Substitutions in a nanobody designed against Ureaplasma cytidine deaminase

Target, Ureaplasma cytidine deaminase: MKYNDIYMGLLELLKKSYSPYSNYPVAAYVDTDLGFISGVNVENGSFGLTSCAERNAIFNAIANGAKTFKTVYIITKNNGDIASPCGACRQVIFEFFKKDAKIVVFNNDGTYKEYNVEQLLPFGWDPNISL

Starting binder, a 118-residue nanobody (VHH): EVQLQASGGGLVQPGGSLRLSCAASGISLPIDVMSWYRQAPGKQREVVATIRTDLETVYQDSVEGRFTISRDMAKNTVYLQMNSLKPEDTAVYFCNAIKVGVIVRRYWGQGTQVTVSS

The predicted pose of the binder on its target:
Amino acid sequence: MKYNDIYMGLLELLKKSYSPYSNYPVAAYVDTDLGFISGVNVENGSFGLTSCAERNAIFNAIANGAKTFKTVYIITKNNGDIASPCGACRQVIFEFFKKDAKIVVFNNDGTYKEYNVEQLLPFGWDPNISL
Amino acid sequence: EVQLQASGGGLVQPGGSLRLSCAASGISLPIDVMSWYRQAPGKQREVVATIRTDLETVYQDSVEGRFTISRDMAKNTVYLQMNSLKPEDTAVYFCNAIKVGVIVRRYWGQGTQVTVSS
């Protein structure tokens, strides 16, 4: 799918966000061997229980049997400065994606920035590191 | 099986008008994003106009003010009203649909030829 189609679909997905406390909707796709899998942020009144869009998309992908994870696409309502994933979500992305995998973050107006996993979380926690 | 049926193309003189339609079948829920694309001879397929479920629209600069995209949510049908047609609008026009479920799906219709010549 081209970036324009991804962006337009993410705009529609934003409408499904549950963000009554912050009024900050976020939506995400993860590109997998099953195709694009969607997720939205789901807030809780206890903010520590809030689940971000990219995390929920990864969880949906796993529950549907995805085996390979290629790219994350995220949209926020920002205009101007482009957001990046929170630290917890960077570690969740690190678990499933290769270090050179792209993370694309769209603003609401369709401007975007690309990161890779290594840029967002250098030296992420890897329980399989040999000593 | 999802199918997109595009119709309404034809031959028209410069300055004329055409109305394209594209009906989606085999999908029971509103489609999230519907678009018209076109492909002129020797060129890549390009997006012309896009419409979402809130009826927000986006147009390619070259057609803005001349073309109007609209949709019937109940029928899963998208329309393209093309006014003030120019020879450079000559192309095969394709409809496209995106359904944003847990798995994101993209569907293409068969093309319809639009020819603008005197």

The site comprised a helical face, bearing target D5, M8, E12, K15 and K16, and neighbouring strands, bearing target Y29, F36, I37 and S38. CDR1 and CDR2 of the starting binder lay against the helix, while CDR3 contacted both regions and paired its backbone with target F36 and S38. All structures and changes in binding were computational predictions, and none was checked by experiment.

Residues were numbered sequentially along each chain, not by an antibody scheme, and belong to the binder unless marked as the target's. Each design was made from and compared with the parent sequence, meaning the best one up to that point.

1. L29E and R106Q were introduced into the starting binder. L29 in CDR1 had no stable target contact, whereas R106 in CDR3 rested against target M1 and formed a salt bridge with target D5. Predicted binding improved greatly, and this design became the parent sequence. Q106 still touched target M1 and hydrogen-bonded to target D5, while E29 made no lasting contact. Elsewhere, E56 gained a salt bridge with target K15, and V102 lost contact with target N60. The contacts did not readily explain so large a gain, and neither substitution could be credited alone.

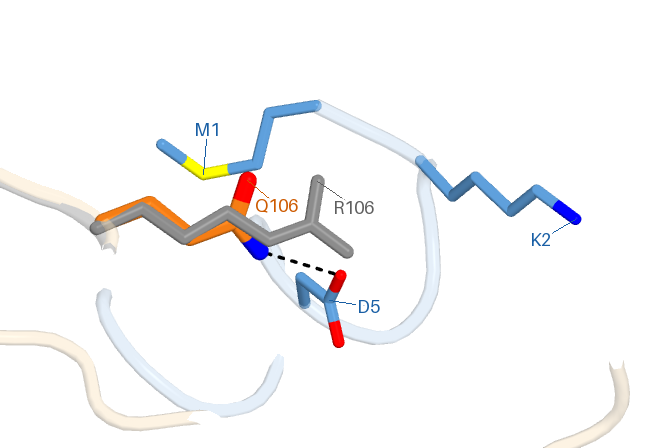
R106Q beside target M1, K2 and D5, with the old side chain in gray, the new one in orange and target residues in blue. Each close-up shows one of several predicted models, with close polar atoms joined by dashes; some don't hold up in repeat predictions, and the text doesn't count them.

2. D32N was combined with G101E. D32 in CDR1 lay against the similarly charged target E12, and G101 in CDR3 hydrogen-bonded through its backbone to target S38. Grafting the pair onto the parent sequence loosened its modelled grip. Both contacts persisted, but E56 lost its salt bridge with target K15. Any relief from neutralising position 32 was apparently outweighed, perhaps by the cost of replacing a flexible glycine.

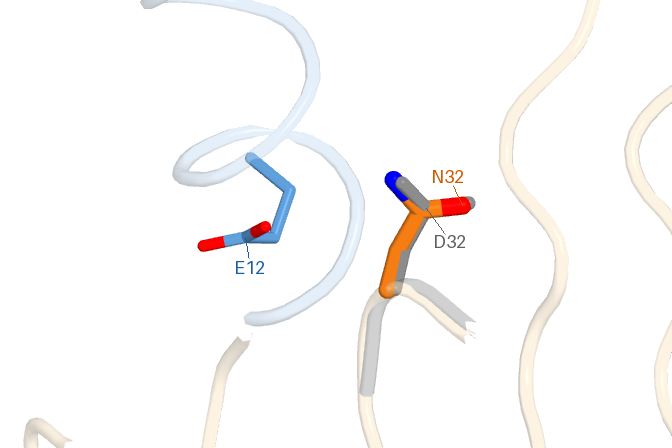
D32N beside target E12.

3. D32F and G101N altered the same positions, which faced target E12 and S38, respectively. The resulting interface was predicted to bind far worse. No reliable binding mode emerged, so the effect of aromatic bulk could not be distinguished from that of losing the glycine.

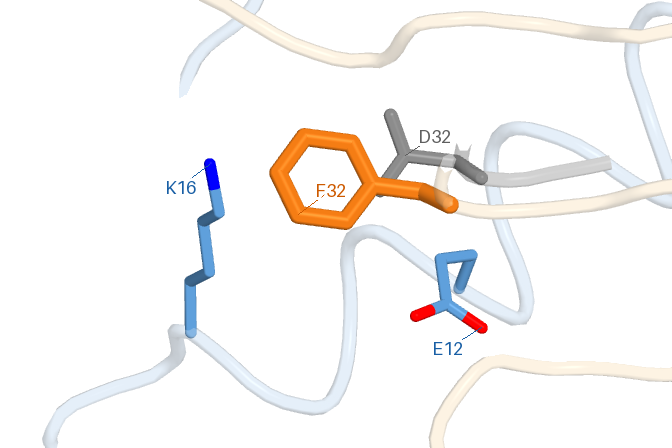
D32F with target E12 and K16.

4. R52F in CDR2 was paired with Q106F. R52 touched target L11 and formed a salt bridge with target E12, close to the positive target K15; Q106 contacted target M1 and D5. The variant was computed to bind worse and was dropped. F52 lay against target M8, L11 and E12, F106 met target D5, I6 and F36, and the hydrogen bond from framework Y37 moved from target D5 to target N4. The added packing probably did not compensate for depriving the target's carboxylates of polar partners.

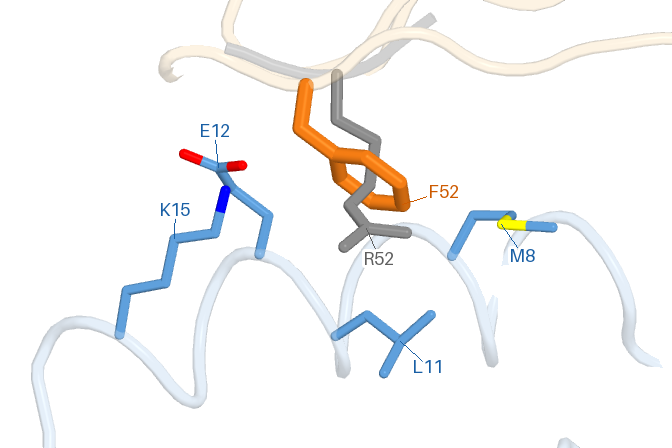
R52F with target M8, L11, E12 and K15.

5. E56S and V58T were made in CDR2. E56 formed a salt bridge with target K15 while lying near the acidic target E12, and V58 touched target M8. Predicted affinity stayed about the same, and the parent sequence was retained. S56 made no persistent contact, whereas T58, similar in shape to valine, still met target M8. Removing an attraction and a repulsion together at position 56 may have had little net effect.

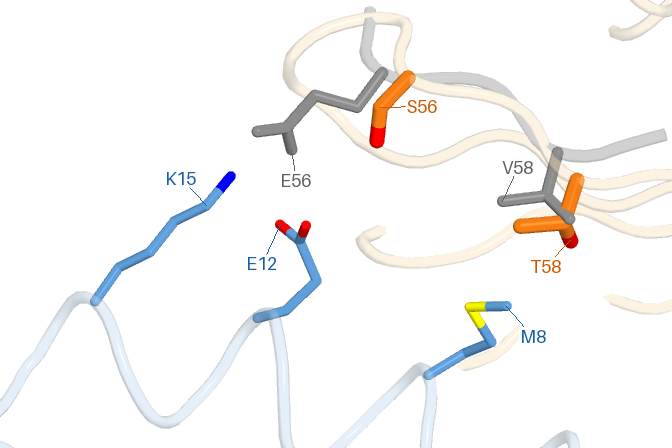
E56S and V58T with target M8, E12 and K15.

6. R52T was combined with V102P. R52 engaged target L11 and E12, and V102 in CDR3 paired its backbone with target S38. Relative to the parent sequence, expected affinity decreased sharply. The binder could not be placed with confidence. Proline lacks an amide hydrogen and restricts the backbone, so it may have disrupted strand pairing, although R52T could also have contributed.

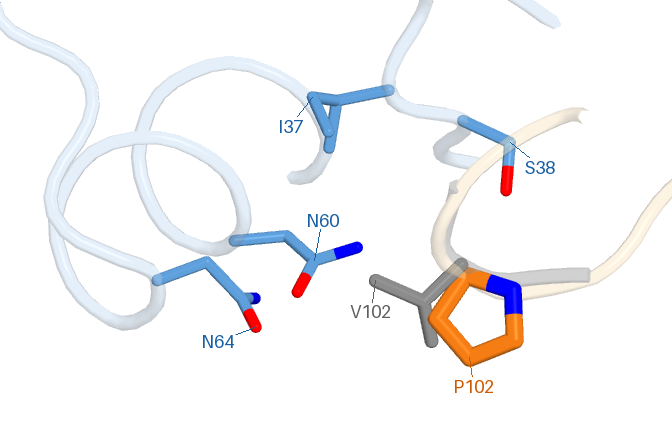
V102P with target I37, S38, N60 and N64.

7. V58S and V100S replaced two valines. V58 touched target M8, while V100 in CDR3 sat against target G9 and L13 and made a backbone hydrogen bond to target K16. Binding was predicted to deteriorate. S58 only grazed target M8, and S100 exchanged the valine's contacts for a hydrogen bond to target Y29. Serine was probably too small and polar to replace the nonpolar packing at one or both sites.

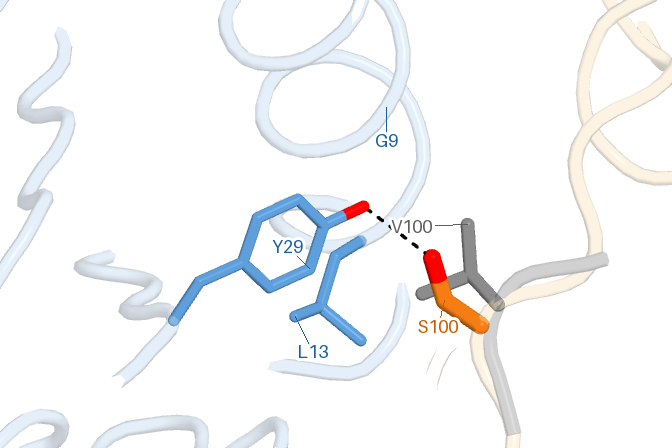
V100S with target G9, L13 and Y29.

8. R52N and L55D were made in CDR2, where R52 was salt-bridged to target E12 and L55 had no regular partner. Adding them left the modelled grip essentially unchanged, and they were not carried forward. N52 touched target M8 and hydrogen-bonded to target E12, while D55 stayed free of the target. E56 lost its salt bridge and Q106 its hydrogen bond, but S35 bonded to target D5, and Y37 and V47 reached target K2. A neutral hydrogen bond donor thus appeared tolerable at position 52, at least alongside these shifts.

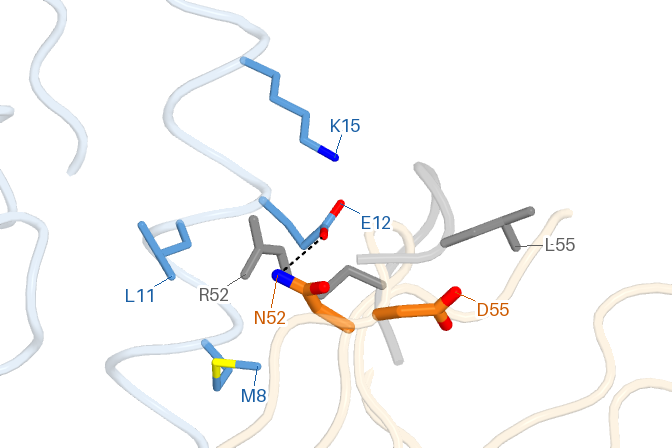
R52N and L55D with target M8, L11, E12 and K15.

9. D32E and D54E each lengthened an acidic side chain by one methylene group. D32 lay against target E12, and D54 in CDR2 formed a salt bridge with target K15. The interface was predicted to bind better, and this design became the parent sequence. E32 still touched target E12 but now formed a salt bridge with target K16, and its like-charge contact disappeared. E54 kept the bridge to target K15. The longer reach at position 32 offered a plausible explanation, although that substitution was not tested alone.

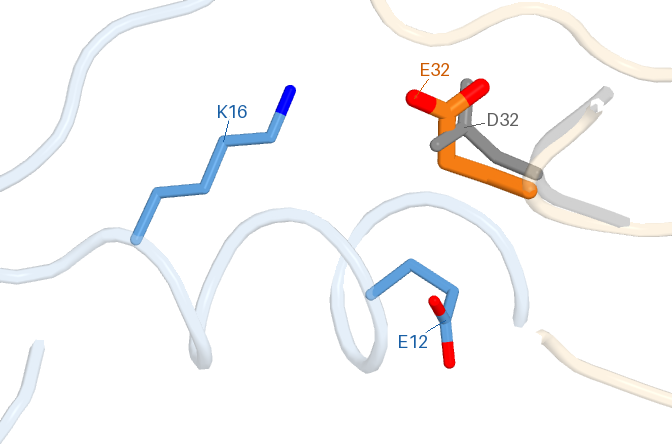
D32E with target E12 and K16.

10. R52L was paired with the reversion E54D. R52 and E54 formed salt bridges with target E12 and K15, respectively. The variant was set aside because its computed binding was weaker. L52 touched target M8 and E12 without a polar bond, and D54 kept its bridge but lay near the like charge of target E12. E56 also lost its bridge, and V100 its hydrogen bond to target K16. As with phenylalanine, a nonpolar residue at position 52 probably suited target E12 poorly, though the reversion may have shared the cost.

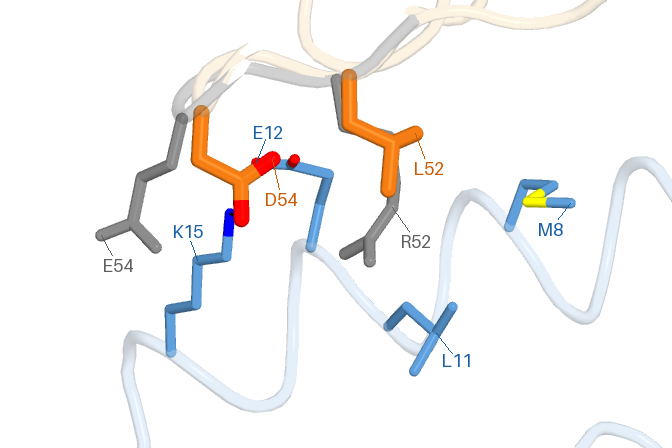
R52L and E54D with target M8, L11, E12 and K15.

11. R52K was combined with I98R. R52 contacted target L11 and E12, and I98 in CDR3 rested on target D5. Predicted affinity fell steeply. Although both new side chains could in principle pair with the nearby acids, no dependable complex was obtained and the cause remained unresolved. Complementary charge alone appeared insufficient.

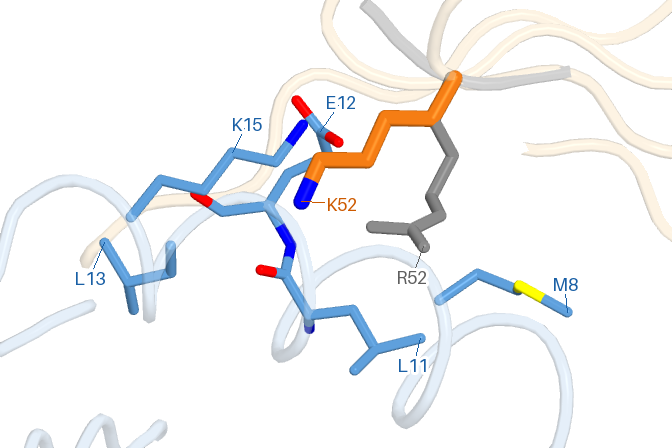
R52K, superimposed on the pose of the parent sequence, with target M8, L11, E12, L13 and K15.

12. T53S and I103T were introduced together. T53 in CDR2 packed against target E12 and hydrogen-bonded to target E12 and K15, while I103 in CDR3 lay on target I37. Modelled affinity decreased greatly relative to the parent sequence. S53 kept the hydrogen bonds and added a backbone bond to target E12 but lost the packing; T103 still touched target I37. Reduced nonpolar burial may have mattered, but these modest changes did not fully explain the size of the loss.

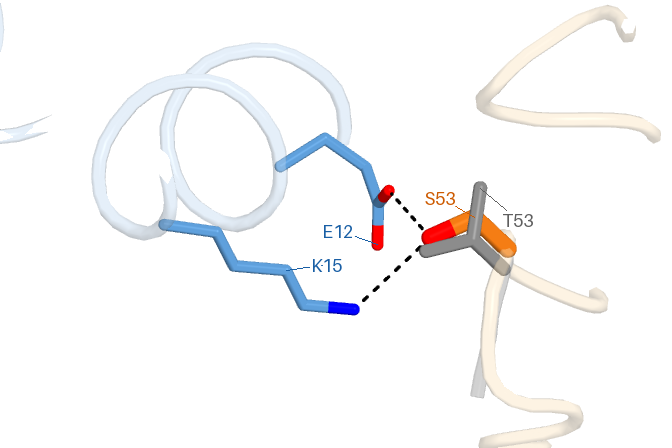
T53S with target E12 and K15.

13. T53W and V100Y introduced aromatic rings where T53 had bonded to target E12 and K15 and V100 had lain against target G9 and L13. Binding was expected to deteriorate severely. The variant had no well-defined position on the target. One or both rings may have been too large for the space against the helix.

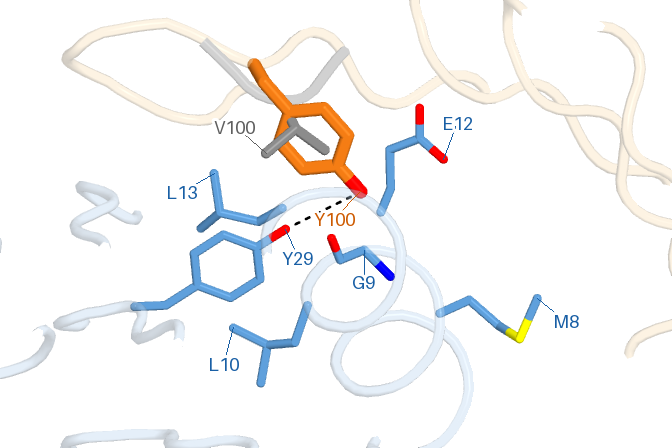
V100Y with nearby target residues, including G9, L13 and Y29.

14. E54D was paired with I98F. E54 formed a salt bridge with target K15, and I98 touched target D5. Grafting these onto the parent sequence greatly loosened its predicted grip. F98 contacted target D5, G9 and Y29, and D54 kept its bridge while again approaching target E12. T53 lost its packing against target E12 and its hydrogen bond to target K15. The larger ring, the shorter acid or both may have disturbed the seating of CDR2.

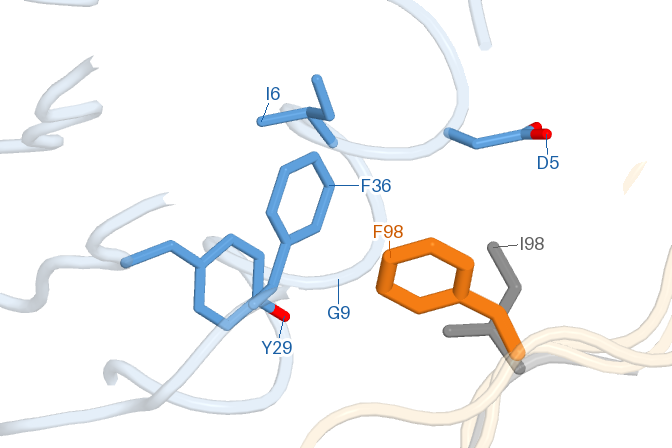
I98F with target D5, I6, G9, Y29 and F36.

15. T53R and Q106I replaced two hydrogen-bonding residues. T53 engaged target E12 and K15, and Q106 engaged target D5 while touching target M1. The interface was computed to bind much worse. Its geometry was too uncertain to assign contacts. Arginine may have crowded the helix or repelled target K15, and an isoleucine side chain could offer target D5 no hydrogen bond.

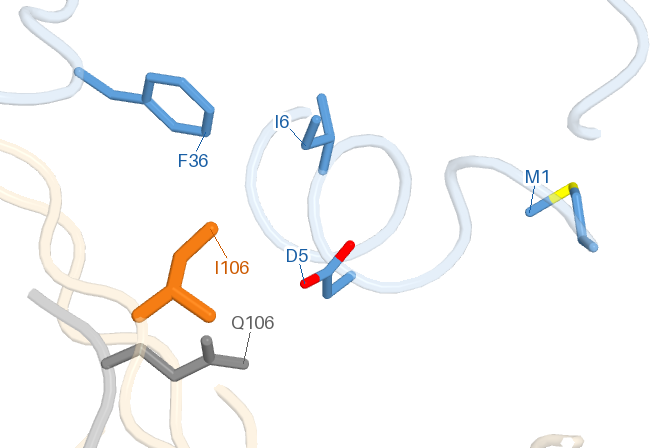
Q106I with target M1, D5, I6 and F36.

16. G101F and I103L were made in CDR3, where the G101 backbone bonded to target S38 and I103 touched target I37. The variant was dropped, with far weaker predicted binding. L103 still met target I37, while F101 lay against target L13 and K16 and no longer bonded to target S38. The V100 backbone switched from target K16 to target S38. This rearrangement suggested a preference for glycine at position 101, consistent with designs 2 and 3, though each carried a second substitution.

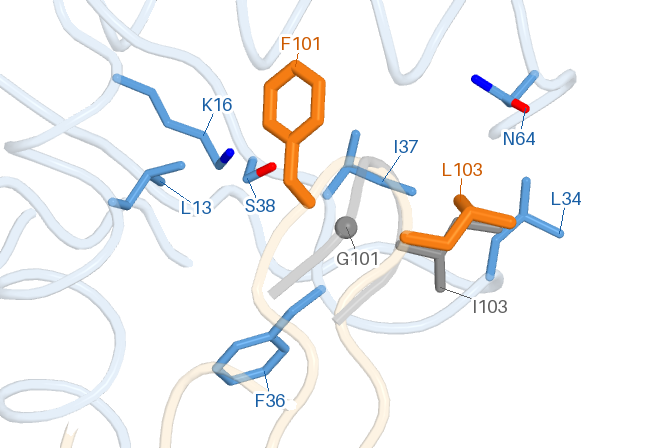
G101F and I103L with nearby target residues, including L13, K16, I37 and S38.

The best sequence overall was design 9, which carried L29E, D32E, D54E and R106Q. Its interface was modelled with confidence, and it was predicted to bind far better than the starting binder.

Final binder: EVQLQASGGGLVQPGGSLRLSCAASGISEPIEVMSWYRQAPGKQREVVATIRTELETVYQDSVEGRFTISRDMAKNTVYLQMNSLKPEDTAVYFCNAIKVGVIVRQYWGQGTQVTVSS

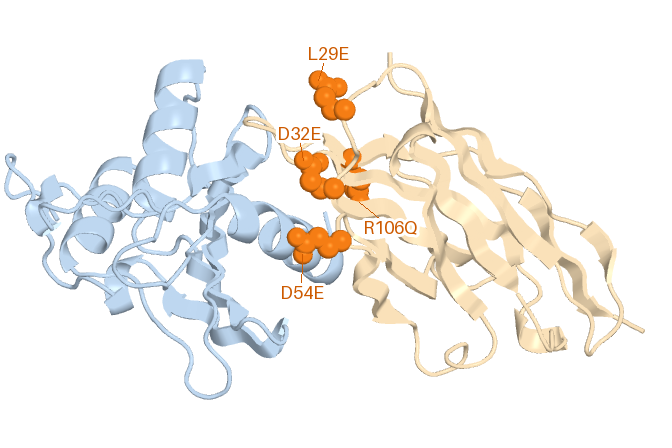
The final complex, with the target in pale blue, the binder in pale orange and side chains that differ from the start as orange spheres.

Because substitutions were made in pairs, preferences at single positions remained inferences. Along the charged helix, the predictions favored glutamates at positions 32 and 54, reaching target K16 and K15, respectively, and threonine at 53, bonding to target E12 and K15. Position 52 appeared to need a polar bond to target E12, supplied by arginine or asparagine; designs with lysine or threonine there fared badly, possibly through their accompanying substitutions. Target D5 was served by Y37, I98 and Q106, and target M8 by V33, T50 and V58, with threonine tolerated at 58. Positions 29, 55 and 56 appeared permissive.

In CDR3, the predictions favored a compact valine at 100, glycine at 101, isoleucine at 103 against target I37, and intact backbone pairing of V102 and V104 with target S38 and F36. They disfavored designs with bulky residues at 53, 98, 100 or 101, proline at 102, nonpolar replacements at 52 or 106, or smaller polar residues at 100 or 103. Additional packing gave no predicted benefit where it came at the expense of existing polar bonds.